An arginine on one strand of the target, a Tat pathway signal sequence domain protein, stood out in this site: the starting nanobody met it with a salt bridge, backbone hydrogen bonds and an arginine of its own. All structures and outcomes here were computed, with no affinity measurements behind them.

Target: MRRAAAFLALFTATSPAFAQDAGPLTVELNAAVEGSDGCTLSFLITNGGEADIGKAVFETVLFDTEGQVERLTLFDFGELPAGRPRVRQFTLSDTTCSGLSRLLVNGVTTCEAPIEGACTEGLRLTSRTDIEIIG

Starting nanobody: QVQLVESGGGLVQAGGSLRLSCAASGFTIKGSGVRWYRQAPGKEREWVAAISGSGRFTYYADSVKGRFTISRDNAKNTVYLQMNSLKPEDTAVYYCNVDRQVSRSRIGNYWGQGTQVTVSA

Backbone model:
């Protein structure tokens, strides 16, 4: 009798799947620096999702050290590519950094992304400064 | 040019009501947070109330909570301060203020001219 059939093991190659869906977007208040023009806030933003964010605009409230409203403003973080951290800086005129205690994120006014919830689902807020960031 | 114009001030007896308006011209107030301040003669300016750009959140100083209501009408490019149960200590010039993004990285702080409110005993 002639030779037995070769066992061909079919290996299903599974492509590595990317681990992340819509979020989380991490917003870190990285620095607050006093200047002659006002208080400059530096944010480090990391888009942990799979899709680029074309524009992210957050509505915020800054409170003074007495707990009163100091500023109500929009931070336009702009384009936030997936998996790549970005630094965004904003100078608040007529405001001292030492006069600020807390930054509240009220919500997102603009989130241009192909995935629902890219700016809001699992949003993470941290601060390396004396200014607390909350949401 | 960016301009904020307050109106609706006047003389009123204690317990009365006034409605102040803050009308913006030269820019759209929609999406901008708006704050009301007041300053009595010889005193520092104090914060009174604020409304978020979305209009969903309002904030009040303790001295005015329950008596004052801030609101916005974006179609009229205007923010209002309804002042009820007025007291003589509410006598001041009232100012509105808005943050406006003047560049990608710079956020301006603009004031109106003020409107006088006088509350007689």
């Amino acid at each position: 009798m002639r030779r037995a059939a070769a066992f061909l093991a079919l290996f299903t190659a599974t492509s590595p799947a990317f681990a992340q869906d819509a979020g989380p977007l991490t917003v870190e208040l990285n620095a607050a620096v006093e200047g002659s023009d006002g208080c400059t806030l530096s944010f480090l933003i990391t888009n942990g999702g799979e899709a680029d964010i074309g524009k992210a605009v957050f509505e915020t409230v800054l409170f003074d050290t007495e707990g009163q409203v100091e500023r109500l403003t929009l931070f336009d973080f702009g384009e936030l590519p997936a998996g790549r951290p970005r630094v965004r800086q904003f100078t608040l005129s007529d405001t001292t950094c030492s006069g600020l205690s807390r930054l509240l994120v009220n919500g997102v006014t603009t989130c241009e992304a192909p995935i629902e919830g890219a700016c809001t689902e699992g949003l993470r807020l941290t601060s390396r400064t004396d200014i607390e960031i909350i949401g | 040019q960016v301009q904020l114009v307050e109106s609706g001030g006047g003389l009123v007896q204690a317990g009365g009501s006034l409605r102040l308006s803050c009308a913006a011209s030269g820019f759209t107030i929609k999406g901008s947070g708006v704050r009301w301040y007041r300053q009595a003669p010889g005193k520092e300016r104090e914060w009174v109330a604020a409304i978020s750009g979305s209009g969903r959140f309002t904030y009040y100083a303790d001295s005015v909570k329950g008596r004052f209501t801030i609101s916005r009408d974006n179609a009229k490019n205007t923010v209002y301060l309804q002042m009820n149960s007025l007291k003589p200590e509410d006598t001041a010039v009232y100012y509105c203020n808005v943050d406006r993004q003047v560049s990608r990285s710079r956020i301006g702080n603009y004031w109106g001219q003020g409107t006088q409110v006088t509350v007689s005993a």

Numbering is sequential along each chain and follows no antibody scheme. That arginine, R71, lay in the target's V69 to T73 stretch, where all three CDRs converged. CDR2 also reached target E59 and N106, while CDR3 paired its backbone with target T91 and S93.

## Variant 1: G53L

G53L put leucine in place of a CDR2 glycine whose backbone hydrogen-bonded to target E59. The model predicted essentially unaltered binding, so the starting design remained the running best. Leucine kept the bond and rested against target E59 and L74. There was evidently room for a side chain, but filling it was not enough.

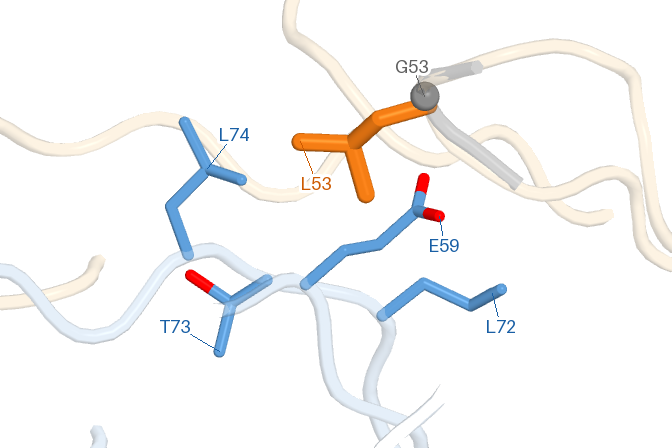
G53L, with the old side chain gray, the new one orange, and target E59, L72, T73 and L74 blue. These views use one predicted model apiece and draw its polar contacts as dashes; some don't hold up in repeat predictions, and the text doesn't count them.

## Variant 2: S52T

S52T added a methyl group to a CDR2 serine that only grazed target E59, L72 and N106. The variant showed a computed gain in affinity and became the running best. Threonine packed against target E59, so its branched side chain probably closed a small gap.

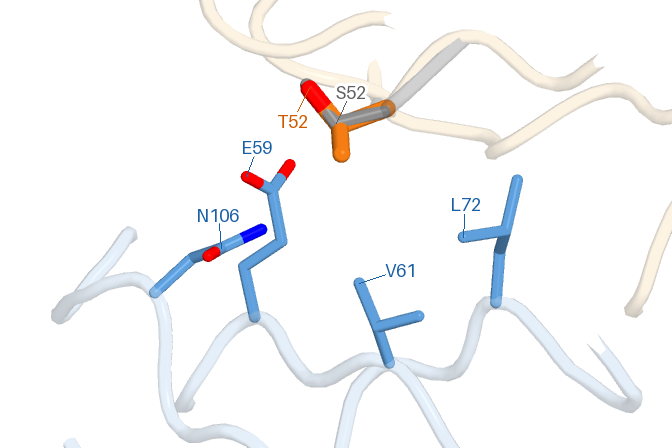
S52T beside target E59, V61, L72 and N106.

## Variant 3: Y59L

Y59L replaced a CDR2 tyrosine lying against target V61 and V69. My read of the prediction was a loss in affinity, and tyrosine stayed. Leucine reached only V69. Elsewhere, binder D99 and G108 lost hydrogen bonds, binder Y37 and N109 gained contacts, and binder R104 approached the like-charged target R88. The ring may span this hydrophobic patch better than leucine can.

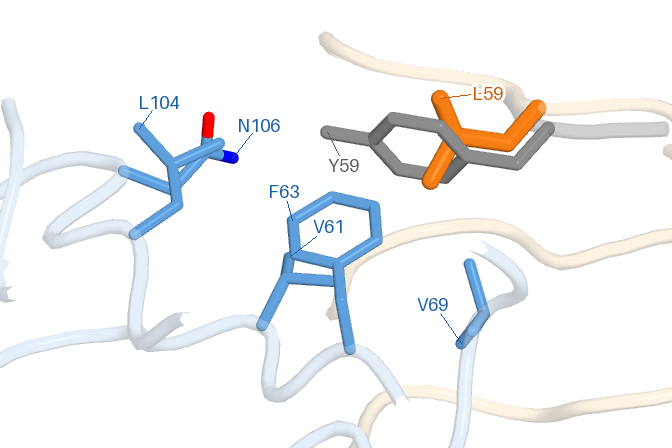
Y59L with target V61, F63, V69, L104 and N106.

## Variant 4: S105N

S105N changed a CDR3 serine that paired backbone to backbone with target T91. Modelled binding was about the same, and the change was not kept. Asparagine made the same hydrogen bond, which presumably depends little on the side chain.

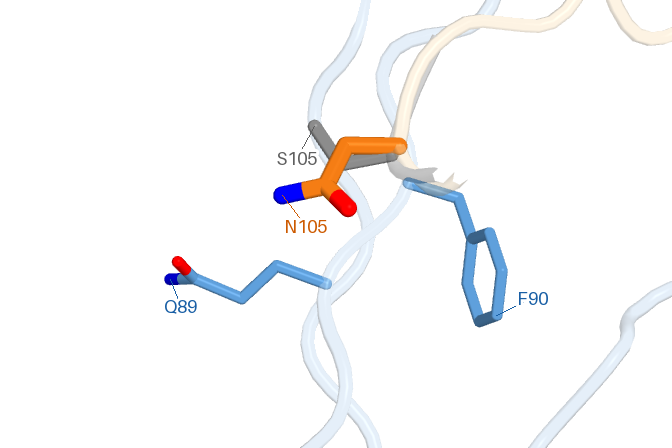
S105N near target Q89 and F90.

## Variant 5: A50V

A50V enlarged a CDR2 alanine seated against target V69 and L72. The variant suffered a large predicted loss in affinity and was dropped. It could not be placed reliably on the target, leaving no contacts to interpret. Valine suits hydrophobic neighbours chemically, so I suspect there was no space for its extra methyl groups.

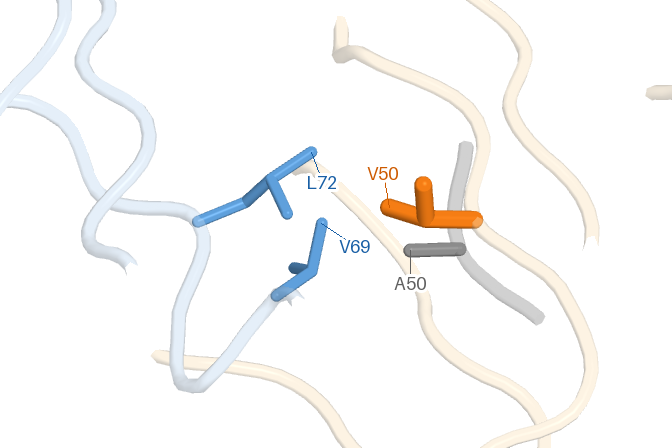
A50V beside target V69 and L72.

## Variant 6: N109Q

N109Q lengthened a CDR3 asparagine that, in the running best, hydrogen-bonded to target D94. I read the prediction as a gain in affinity, and the running best became S52T+N109Q. Glutamine traded that bond for packing against target R71, while binder D99 and G108 lost hydrogen bonds to target L72 and R71, respectively. The extra methylene may have let it lie along the arginine well enough to outweigh those losses.

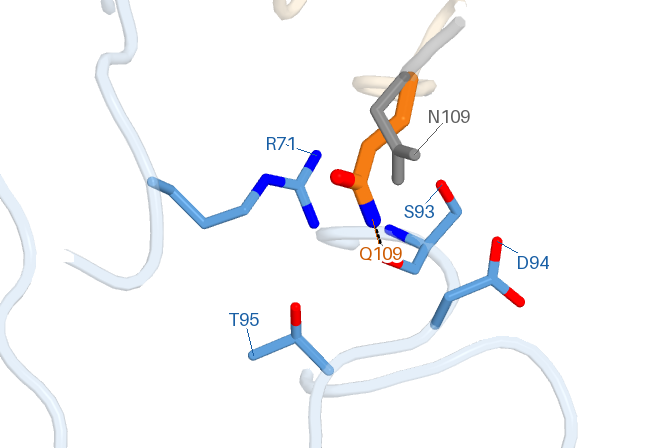
N109Q with target R71, S93, D94 and T95.

## Variant 7: T52E

T52E replaced the CDR2 threonine resting on target E59 with an acid. The model returned much the same binding, so threonine stayed. Glutamate touched target E59, V61 and N106, and both it and binder Y59 hydrogen-bonded to N106. Repulsion from the nearby E59 carboxylate plausibly cancelled those gains.

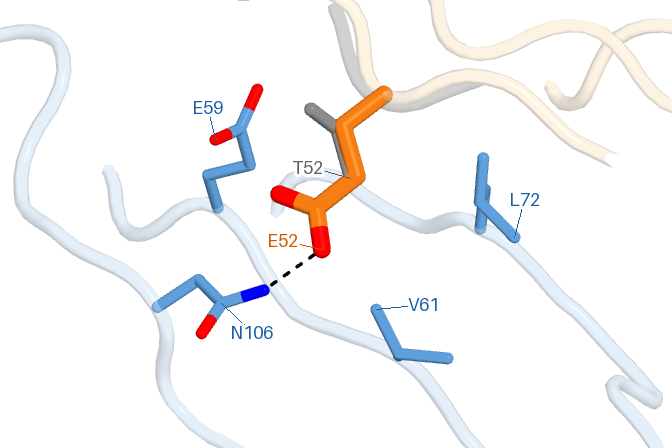
T52E among target E59, V61, L72 and N106.

## Variant 8: G33R

G33R put arginine at a CDR1 glycine that just brushed target L72. Computed affinity fell sharply, and the change was discarded. No trustworthy pose emerged. A long, charged side chain may simply not fit where the binder's backbone faces the target strand.

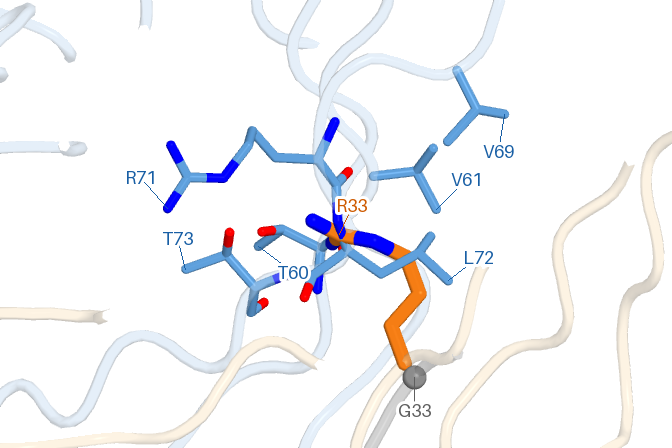
G33R laid onto the earlier design's pose, with target T60, V61, V69, R71, L72 and T73.

## Variant 9: S105R

S105R brought a positive charge to the CDR3 position paired with the backbone of target T91. My read was no real difference in predicted affinity, and serine stayed. Arginine kept the pairing and added a hydrogen bond to target Q89, while binder A50 lost contact with target L72. The new bond may have been worth little, or been offset by that loss.

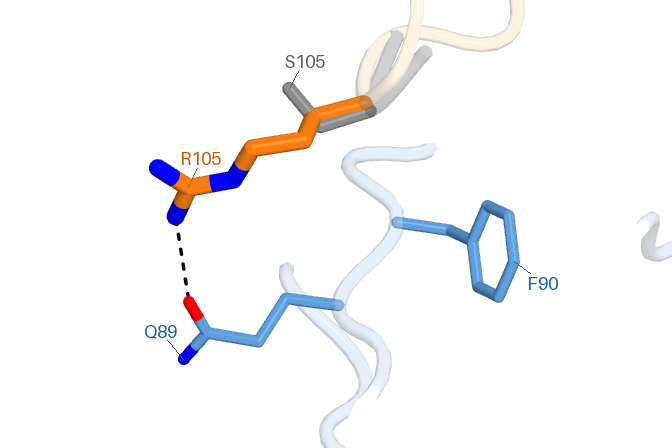
S105R near target Q89 and F90.

## Variant 10: F57Y

F57Y added a hydroxyl to the CDR2 ring leaning on target N106. Modelled binding was essentially unaltered, and phenylalanine was retained. Tyrosine made the same contact, its hydroxyl apparently finding no partner.

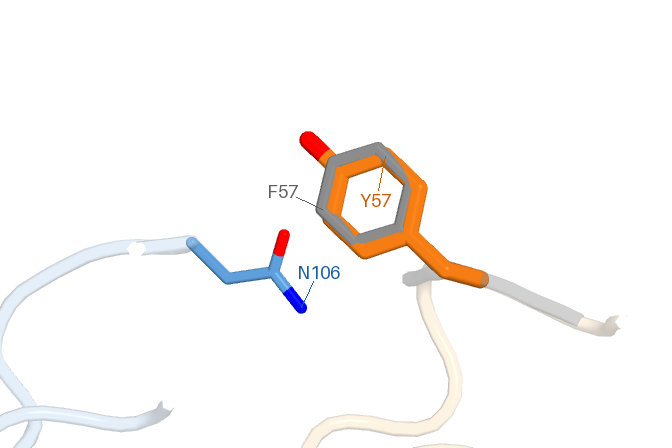
F57Y beside target N106.

## Variant 11: D99W

D99W replaced the CDR3 aspartate that salt-bridged target R71, packed against R71 and L72, and hydrogen-bonded to T73. The variant showed a severe loss in predicted affinity and was set aside. The complex could not be modelled with confidence. Tryptophan both removed the countercharge to R71 and added bulk at the centre of the interface, and either could have been responsible.

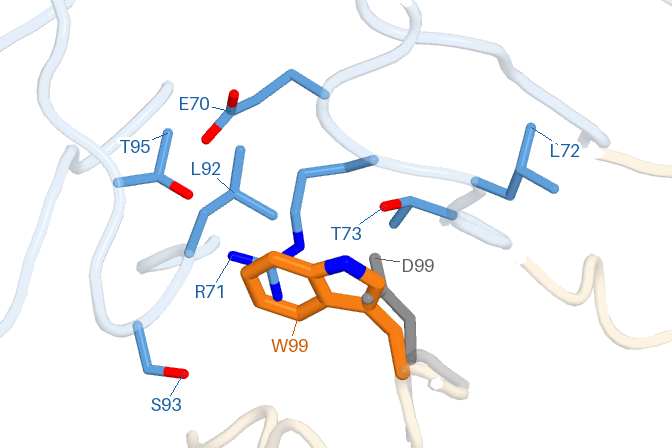
D99W laid onto the earlier design's pose, with target residues including R71, L72 and T73.

## Variant 12: S105N

S105N came up again, now with N109Q present and the CDR3 serine still bonded to the backbone of target T91. I saw no real difference in the prediction, and the running best stood. Asparagine again preserved the pairing, consistent with a position that works through its main chain.

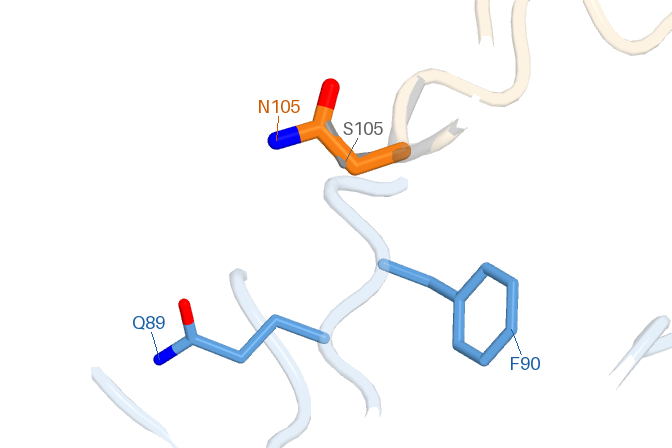
S105N alongside target Q89 and F90.

## Variant 13: R35G

R35G removed a CDR1 side chain that lay along target V69, E70, R71 and L72 and hydrogen-bonded to the E70 backbone. The model predicted impaired binding, so arginine stayed. Glycine retained only a glancing contact with L72. The arginine's packing and hydrogen bond seemingly outweighed any cost of sitting near the positive target R71.

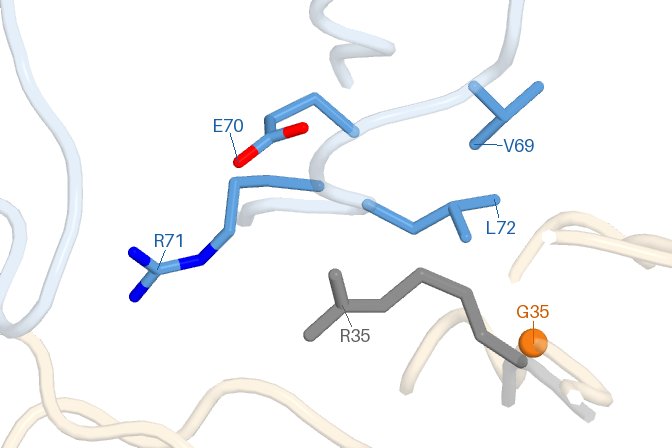
R35G with target V69, E70, R71 and L72.

## Variant 14: G31A

G31A added a methyl group to a CDR1 glycine that scarcely reached target L74. Computed affinity was about level, and the change was not carried forward. Alanine's contact with L74 was just as faint, suggesting a position on the rim of the interface.

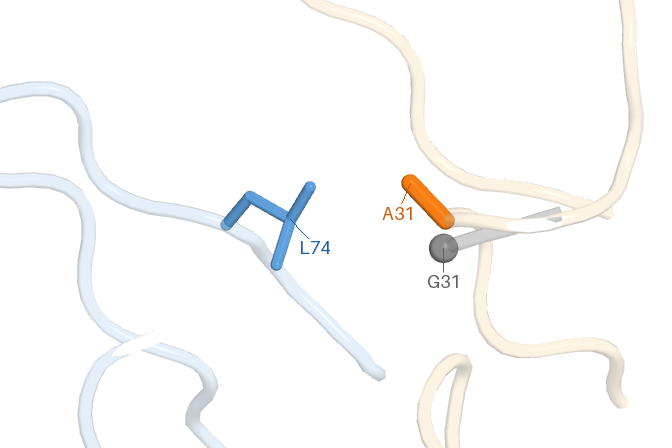
G31A near target L74.

## Variant 15: G33M

G33M placed a flexible, uncharged side chain at the CDR1 glycine skimming target L72. My read was a large predicted loss in affinity, and glycine stayed. Methionine contacted target E59, L72, T73 and L74, and binder Y59 and D99 gained contacts too. However, binder R35 came away from target V69 and E70, and binder A50 from V69. Together with G33R, this suggests that bulk here wedges the surfaces apart, whatever its charge.

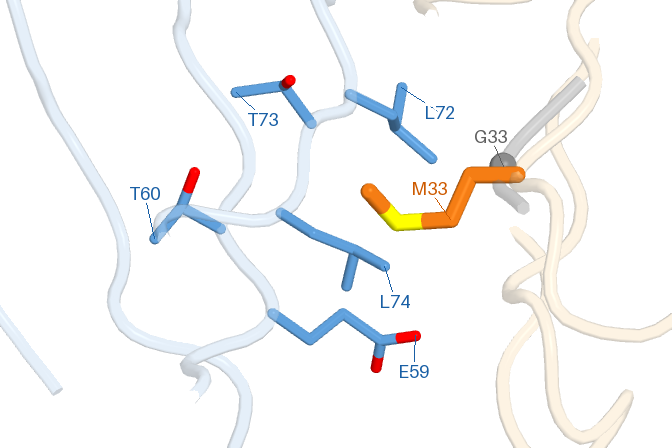
G33M among target E59, T60, L72, T73 and L74.

## Variant 16: G31S

G31S introduced a small polar side chain at the CDR1 glycine on the fringe of target L74. The model gave essentially unaltered binding, and the running best was unchanged. Serine also only grazed L74 and made no hydrogen bond to the target, probably explaining the indifference.

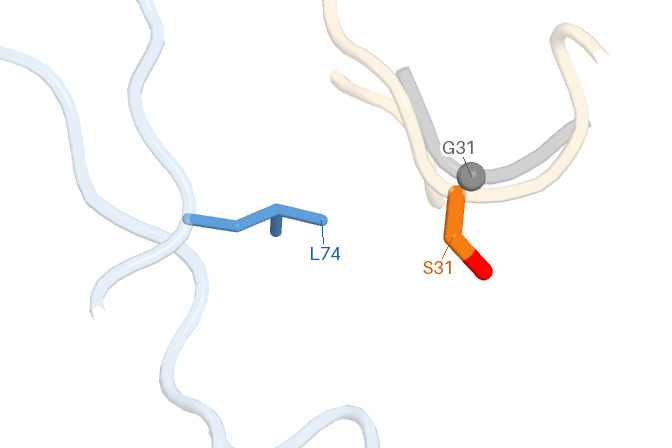
G31S near target L74.

## Variant 17: R106K

R106K exchanged a CDR3 arginine that packed against target D37, in a loop, and formed a salt bridge with it. The variant showed no real change in computed affinity, and arginine was kept. Lysine lost the bridge, making only marginal contact with target D37 and T91. Perhaps the bridge contributed little, or a positive charge nearby sufficed.

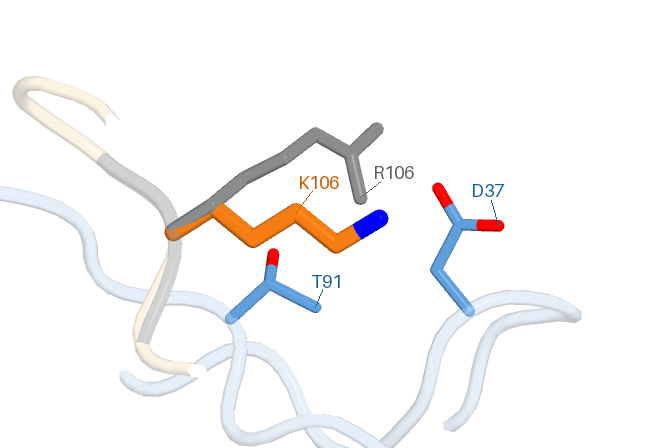
R106K with target D37 and T91.

## Variant 18: G53P

G53P put a rigid ring at the CDR2 glycine whose backbone bonded to target E59. I read this prediction as a gain in affinity, and the change joined the running best. Proline gave up the bond and nestled against target E59, T73 and L74. Binder T52 and Y59 now reached target L72, and binder D99 moved its hydrogen bond from target T73 to the L72 backbone. Since leucine had added packing here without benefit, proline probably helped by holding the loop in a better-fitting shape.

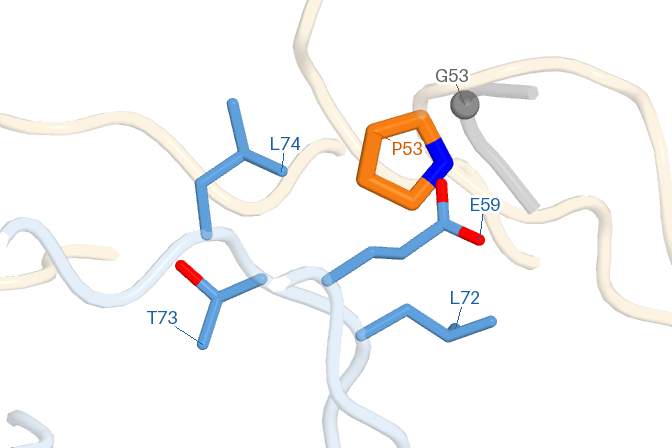
G53P beside target E59, L72, T73 and L74.

## What this target wants

The best design overall was S52T+G53P+N109Q, which had a confidently modelled interface and was predicted to bind far better than the start.

Final nanobody: QVQLVESGGGLVQAGGSLRLSCAASGFTIKGSGVRWYRQAPGKEREWVAAITPSGRFTYYADSVKGRFTISRDNAKNTVYLQMNSLKPEDTAVYYCNVDRQVSRSRIGQYWGQGTQVTVSA

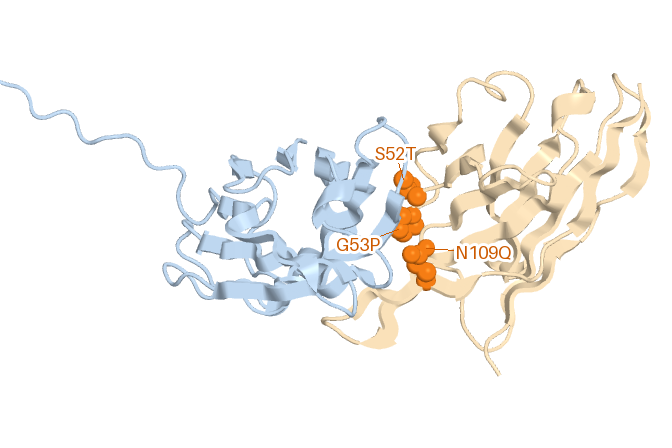
The final complex, target pale blue and binder pale orange, with the side chains of S52T+G53P+N109Q as orange spheres.

The predictions favor a close fit along the target's V69 to T73 stretch. On the binder, that means aspartate at 99 opposite target R71, a long arginine at 35 lying along the strand, and tyrosine at 59 covering target V61, V69 and L72. Binder W47, S54 and I107 also held contacts, I107 against hydrophobic target F75, F90 and L92, but none was varied, so their preferences remain untested.

The favored refinements were modest in size: threonine at binder position 52 against target E59, proline at 53, probably to shape CDR2, and glutamine at 109 against target R71. Binder positions 31, 57, 105 and 106 tolerated the changes tried without benefiting.

The predictions argue against enlarging binder G33 or A50, putting a bulky aromatic in place of D99, or trimming R35 or Y59. Extra contacts alone were a poor guide, and the designs favored were those that tightened the fit while preserving the packing along the central strand.